# Shaping a minibinder for Vibrio HU-alpha

A tyrosine on a β-strand marks this site on the Vibrio DNA-binding protein HU-alpha (Modular protein), offering a partner both backbone hydrogen bonds and an aromatic ring.

Target sequence: MAVFNIRYLDKERNTLKSETVYMRSLAAAKASATTHATENTFKIEISDVVDKPLTFRYATGKWDEEEKPTLEQGKEMNRKELVDHIAEEVDITKKEADAALKAIIEGITTTLADGDDVTLVDFGTFKITHRAAREGRNPKTGEPLQIAASKSPTFKAGKKLKEALNP

Starting 84-residue minibinder: GIKTIEVDLERLTEEEMRRLVRILQEMLEGEGEYRITFKNPGREPFSLIAPLYRVLRRDSIEAALRALREWLRRYRRRVRRRRQ

Backbone model:
């Protein structure tokens, strides 16, 4: 007999319900999870009494040991994973976490657009790099032309963040 | 058969808290199969189980009830903040 924790997730990785079961084996917990999955269940996760992962499956798949990260390359994939992390760590919904992340991004964007820096202590500083206006030459005609001043956003990592990368 | 309880951590009464702690104690005694279903989203309900098990093993039902009340107080405060 052992304690198993079972979590039922939808496609957006929101928890639909959570169960703690006391059963003879992991196989019994797997059978119970399959029977008690809700209609919107996309993924089922089973962990031990201290919430250490044991196994998982997708609604249409087989049981597996531990989910490995998906290596999909793209800004939206990384954002979704960050939203999931925020929701879990802060114990809020994914909708709330996404709204908070949007507000952070928008706050940084508008502040930089206004000409001010954004400093996050122990993380780094978002700032604008200025390129001065200068004179150049039209590469097609050779005639003088004006190259307008421009602004580029930059990030300067703080010491604590740099140390996390190179302990 | 399997003994089943449904738990809503936002609306758990004192009587229901005692029933939950008793079920956890029965599970420690090794009799039968049990299912506790939480109506609350997230992994947070799982953080409740191991600490209460430790208290039940080393102390008393009353100590486990005190630990559960404190955990619920903090949990309900967090939930209320998320709804504002």
């Amino acid at each position: 007999m052992a304690v198993f924790n079972i979590r039922y997730l939808d496609k957006e990785r929101n928890t639909l319900k959570s169960e703690t079961v006391y059963m003879r084996s992991l196989a019994a917990a797997k059978a119970s999870a399959t029977t008690h999955a809700t209609e919107n269940t996309f993924k089922i996760e089973i962990s031990d009494v201290v919430d250490k992962p044991l196994t998982f499956r997708y609604a249409t798949g087989k049981w597996d040991e531990e989910e490995k990260p998906t290596l999909e390359q793209g800004k939206e994939m990384n954002r979704k994973e960050l939203v999931d992390h925020i929701a879990e760590e802060v114990d809020i919904t994914k909708k709330e976490a996404d709204a908070a992340l949007k507000a952070i991004i928008e706050g940084i964007t508008t502040t930089l657009a206004d000409g001010d820096d954004v400093t996050l202590v122990d993380f780094g500083t978002f700032k604008i790099t200025h390129r001065a206006a200068r004179e150049g030459r039209n590469p097609k005609t050779g005639e003088p032309l004006q190259i307008a001043a421009s602004k580029s956003p930059t990030f300067k990592a703080g010491k604590k963040l740099k140390e996390a990368l190179n302990p | 058969g399997i003994k089943t309880i449904e738990v809503d951590l936002e609306r758990l009464t004192e009587e229901e808290m005692r029933r939950l702690v008793r079920i956890l104690q029965e599970m420690l005694e090794g009799e039968g199969e049990y299912r506790i279903t939480f109506k609350n989203p997230g992994r947070e309900p799982f953080s409740l189980i191991a600490p209460l098990y430790r208290v039940l093993r080393r102390d008393s039902i009353e100590a486990a009830l005190r630990a559960l009340r404190e955990w619920l107080r903090r949990y309900r405060r967090r939930v209320r903040r998320r709804r504002q």

The binder's second strand pairs with target residues Ser18 to Tyr22, while its second helix lies across the neighboring sheet. However plausible they look, all structures and binding effects here are computed predictions, not measurements. Each design is made from, and compared with, the best one so far, called the parent.

## I36Q/E44N

Binder Ile36 shares a backbone hydrogen bond with target Thr20, and binder Glu44 lies against the like-charged target Asp91. What happens when both become amides?

Result: The design ranks far worse. No reliable complex is predicted, so contacts cannot explain why, though glutamine may unsettle a strand that needs a hydrophobic residue.

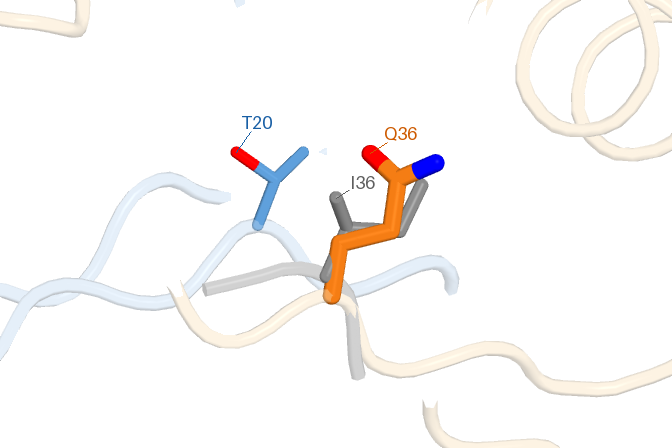
I36Q beside target Thr20, with the old side chain gray, the new one orange and the target blue. Dashes in these pictures mark polar contacts in a single prediction; the text counts only contacts that most of the models share.

## T37Y/G42E

Binder Thr37 touches target Lys17 and hydrogen-bonds to Glu19, while the backbone of binder Gly42 bonds to target Ser18. How do larger side chains fare?

Result: They rank much worse, and the binder's placement becomes uncertain. Tyrosine may crowd the strand, or the loop may need glycine's flexibility.

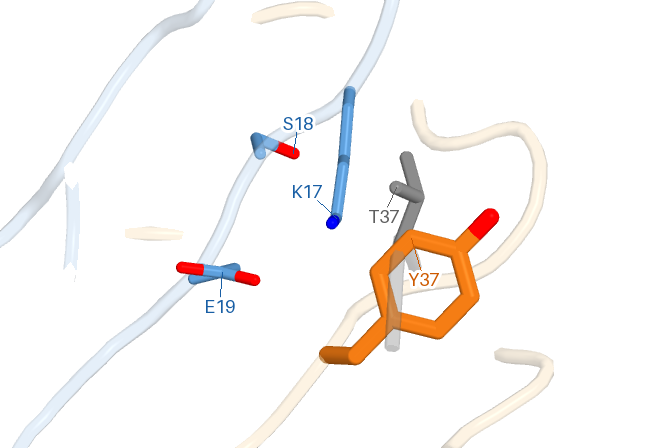
T37Y with target Lys17, Ser18 and Glu19.

## I2L/E33G

Target Met23 is grazed by binder Ile2 and met more closely by binder Glu33. What do leucine and glycine do in these loops?

Result: This pair ranks worse. Both only brush target Tyr22, and binder Arg35 loses its hydrogen bond to target His36. Removing the glutamate side chain plausibly loosens this end of the interface.

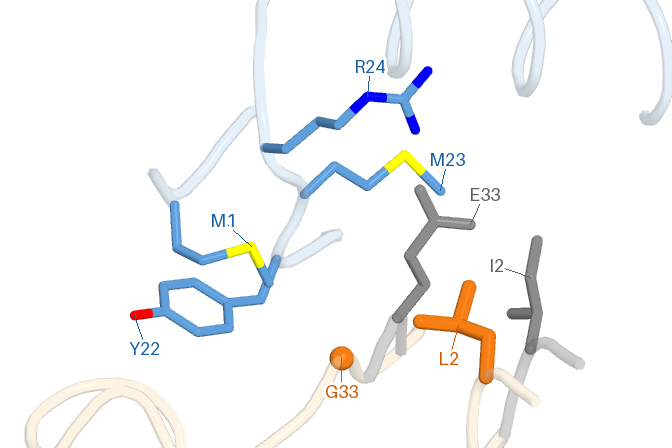
I2L/E33G near target Met1, Tyr22, Met23 and Arg24.

## G32V/Y53L

Binder Gly32, in a loop, skims target Met1 and Tyr22, while Tyr53 on the binder's second helix rests against target Val3. Do aliphatic side chains suit these positions?

Result: The design ranks better and becomes the parent. Both new residues touch the target only lightly, but binder Gly30 gains a backbone hydrogen bond to target Tyr22. Valine may steady the loop, or the smaller leucine may let the helix settle.

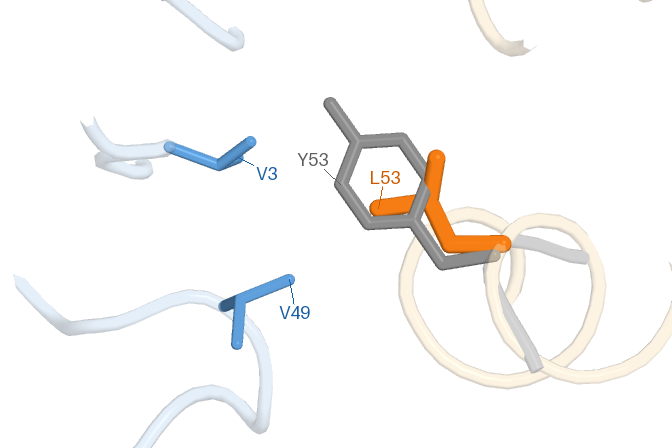
Y53L by target Val3 and Val49, with the old binder overlaid on the new pose.

## Y34P/P51E

Binder Tyr34 pairs backbone to backbone with target Tyr22, whereas Pro51 in the binder's second helix has no lasting target contact. What if the strand gains a proline and the helix loses one?

Result: The exchange ranks worse. Pro34 keeps a backbone bond to target Tyr22, but binder Met27 and Gly30 lose theirs. Proline's rigid ring may distort the approach to the strand.

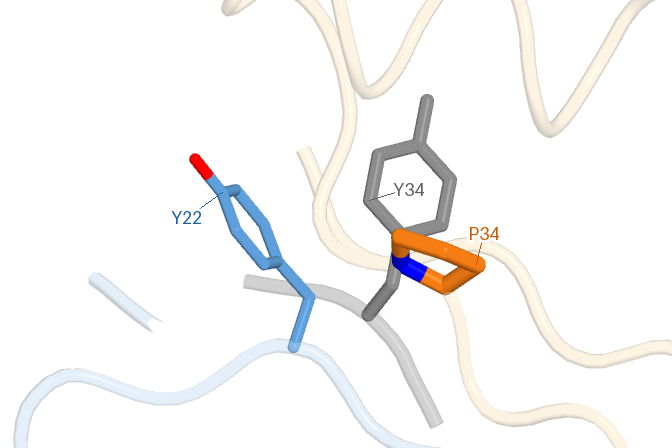
Y34P opposite target Tyr22.

## F46S/R77M

Phe46, on the binder's second helix, covers target Asn5, Arg7, Ser18 and Asp51. Arg77, on its third, has no regular target partner. What follows from serine and methionine here?

Result: The design ranks about the same, so the parent stays. Ser46 retains only the Asn5 contact, suggesting that the ring contributes less than its footprint implies, unless R77M compensates.

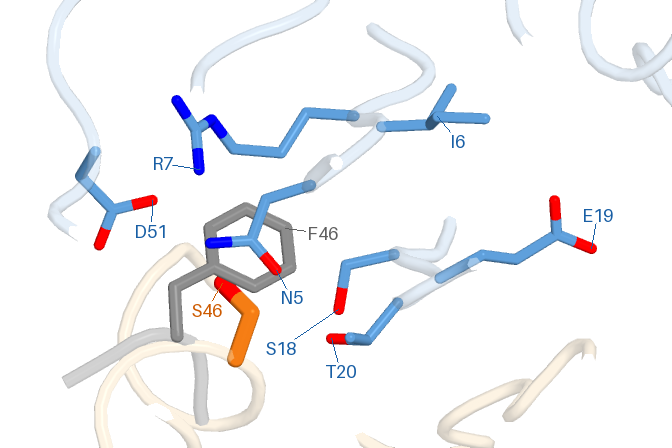
F46S among target Asn5, Arg7, Ser18 and Asp51.

## E33R/F46M

Binder Glu33 leans on target Met23, and binder Phe46 spans the sheet around target Asn5. How does a charge reversal combine with a flexible replacement for the ring?

Result: Together they rank far worse. Met46 keeps most of the ring's contacts, but Arg33 brings positive charge close to target Arg24. Since serine appears tolerated at 46, repulsion is the likelier cause.

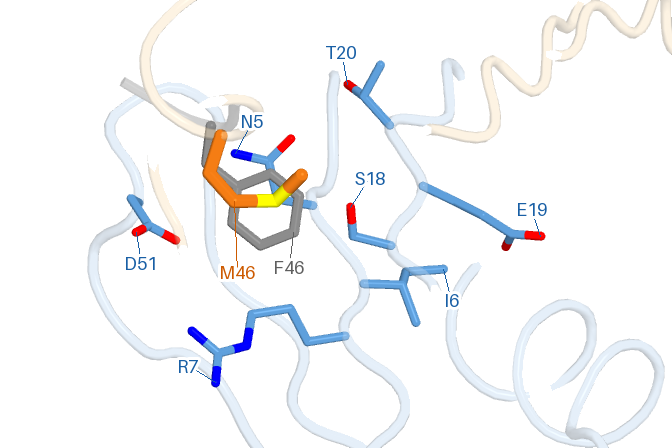
F46M facing target Asn5, Arg7, Ser18 and Asp51.

## I36Y/I49N

Two binder isoleucines meet target Thr20: Ile36 through the strand backbone and Ile49 from the second helix. Can tyrosine and asparagine take their places?

Result: The design ranks much worse, with no dependable bound arrangement. A bulky ring and a polar amide may disrupt hydrophobic packing between strand and helix.

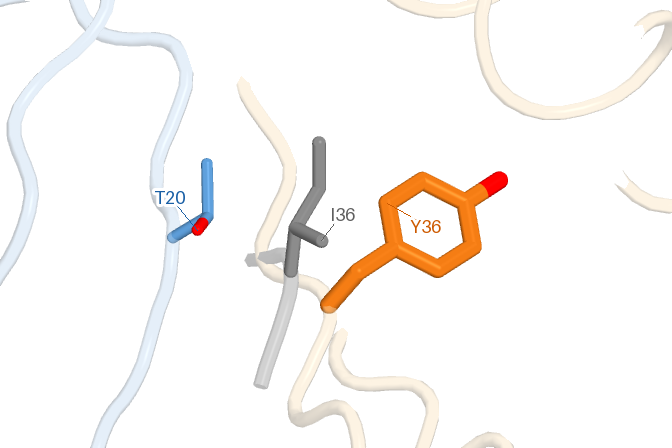
I36Y next to target Thr20.

## F38M/R43K

Binder Phe38 pairs with the backbone of target Ser18 and touches Glu19. Binder Arg43 lies against target Arg7 and forms salt bridges with Glu45 and Asp51. What do two conservative substitutions change?

Result: They rank far worse. Met38 preserves the strand pairing, but Lys43 holds no steady target contact. Arginine's longer reach and broad guanidinium group may be needed to span both acids, although losing the ring could also matter.

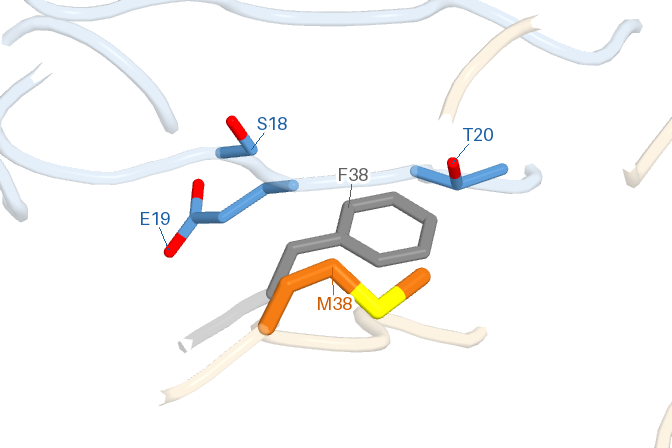
F38M alongside target Ser18, Glu19 and Thr20.

## I2V/L72Q

Binder Ile2 only just reaches target Met23, and Leu72 in the binder's third helix makes no persistent target contact. Do these peripheral positions matter?

Result: Ranking better, this design becomes the parent. Val2 nestles against target Met23, binder Glu33 gains contact with target Met1 and a hydrogen bond to the Arg24 backbone, and binder Phe38 reaches target Thr20. The shorter valine may allow a closer fit. Gln72 stays off the interface, and its share is unknown.

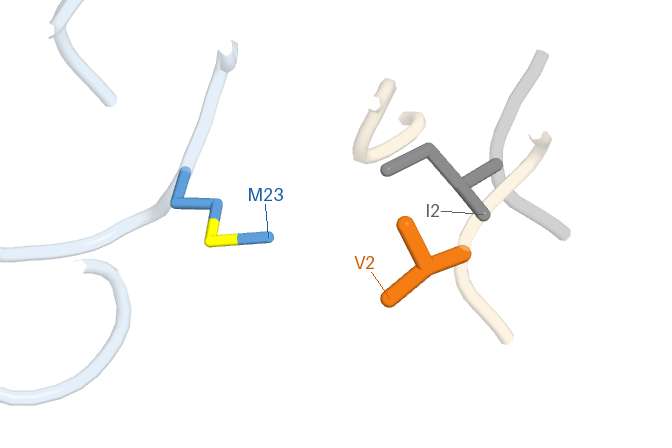
I2V beside target Met23.

## Y34M/F38T

Binder Tyr34 and Phe38 bond to the backbones of target Tyr22 and Ser18, with Phe38 also contacting target Glu19 and Thr20. How does the strand fare without its rings?

Result: The design ranks far worse. Both backbone bonds survive, but Thr38 lies against Ser18 alone, and binder Val2 loses its contact with target Met23. Strand pairing apparently needs side-chain support.

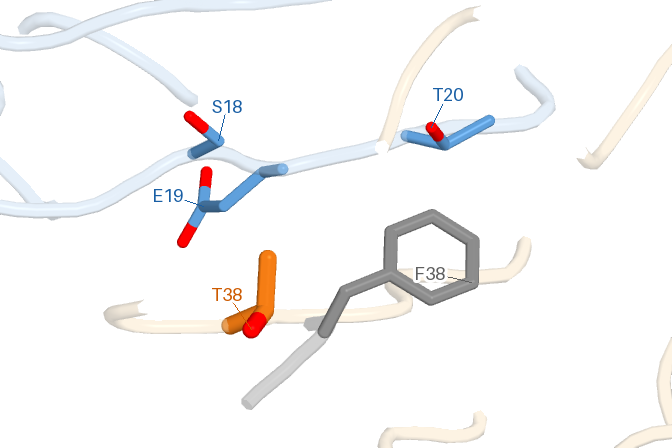
F38T with target Ser18, Glu19 and Thr20.

## E33Y/L53F

Binder Glu33 now touches target Met1 and Met23 and holds Arg24 by a salt bridge and a hydrogen bond to its backbone. Binder Leu53 grazes target Val3 and Val49. What do aromatic rings bring?

Result: A much worse ranking follows. Tyr33 hydrogen-bonds to target Arg24 but cannot form the salt bridge, while Phe53 presses on both target valines. The lost charge pair, extra bulk at 53, or both may be responsible.

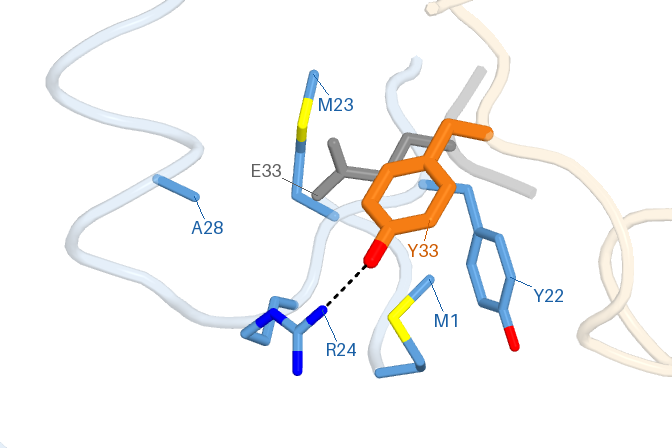
E33Y near target Met1, Met23 and Arg24.

## V32G/Y34M

Binder Val32 brushes target Met1 and Tyr22, and binder Tyr34 pairs with the Tyr22 backbone. What happens when glycine returns alongside methionine?

Result: This design ranks worse. Contacts at both positions are unchanged, but binder Val2 and Glu33 lose contacts nearby, perhaps through a looser loop. The steeper fall with Y34M/F38T hints that F38T carries its own cost.

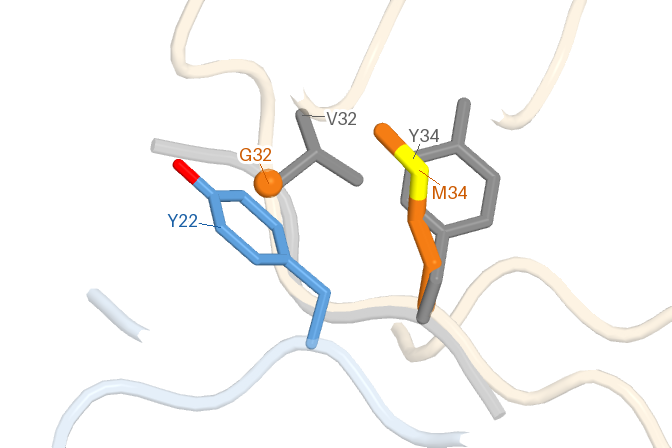
V32G/Y34M around target Tyr22.

## P41S/G42H

In the loop after the binder's second strand, Pro41 touches target Thr15 and the Gly42 backbone bonds to target Ser18. How does the loop respond to serine and histidine?

Result: The pair ranks worse. Neither residue keeps steady target contact, and binder Arg43 trades its salt bridge with target Glu45 for one with Glu88. Proline and glycine probably shape a turn that aims this arginine.

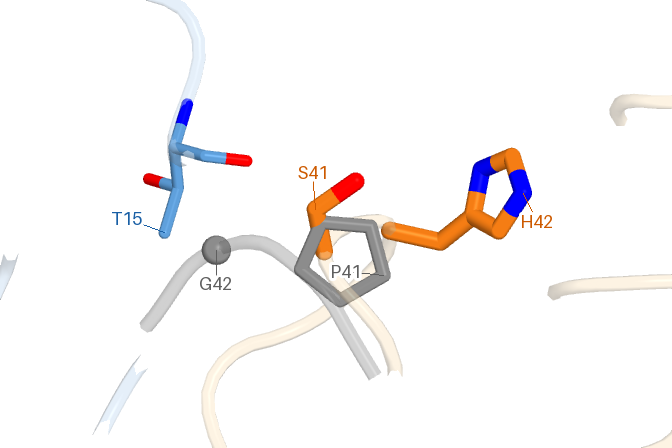
P41S/G42H near target Thr15, with the old binder overlaid on the new pose.

## R35Y/F46P

Binder Arg35 lies over target Val21, forms a salt bridge with Glu19 and hydrogen-bonds to His36. Binder Phe46 covers the patch around target Asn5 and Arg7. What do tyrosine and proline do here?

Result: The design ranks far worse, and no trustworthy complex emerges. Tyrosine removes a complementary charge and proline may disrupt the helix, so either could account for it.

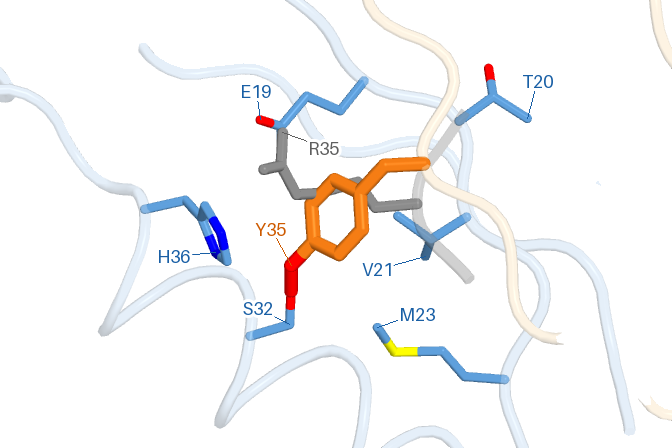
R35Y among target Glu19, Val21, Ser32 and His36.

## What this target wants from a binder

The best design overall carries I2V/G32V/Y53L/L72Q. It ranks far better than the start, and its interface is predicted with confidence.

Final sequence: GVKTIEVDLERLTEEEMRRLVRILQEMLEGEVEYRITFKNPGREPFSLIAPLLRVLRRDSIEAALRALREWQRRYRRRVRRRRQ

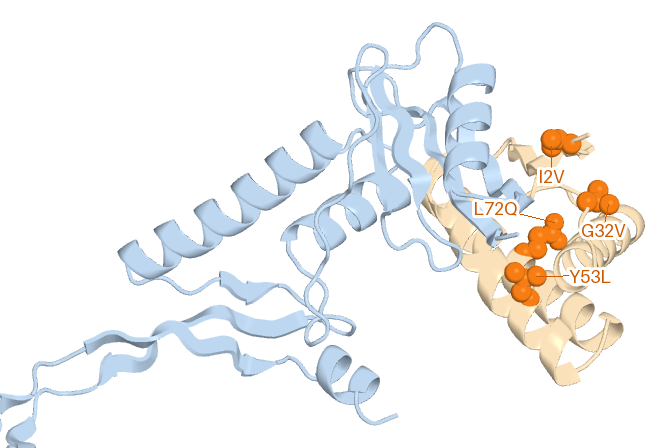
The final complex, with the target pale blue, the binder pale orange and the side chains that differ from the start as orange spheres.

The predictions favor a binder strand paired with target Tyr22, Thr20 and Ser18 through positions 34, 36 and 38. They favor aromatic residues at 34 and 38, a branched hydrophobe at 36, and Arg35 and Thr37 facing target Glu19. Complementary charges flank the strand: binder Glu33 meets target Arg24, and binder Arg43, following a proline-glycine turn, bridges target Glu45 and Asp51.

Around this core, aliphatic residues are preferred at binder positions 2, 32, 49 and 53, while 46 appears able to shrink to serine. Because substitutions come in pairs, these individual preferences remain inferences. The predictions argue against positive charge at 33, lysine at 43, proline at 34 or 46, tyrosine at 35 to 37, and a large side chain in place of Gly42.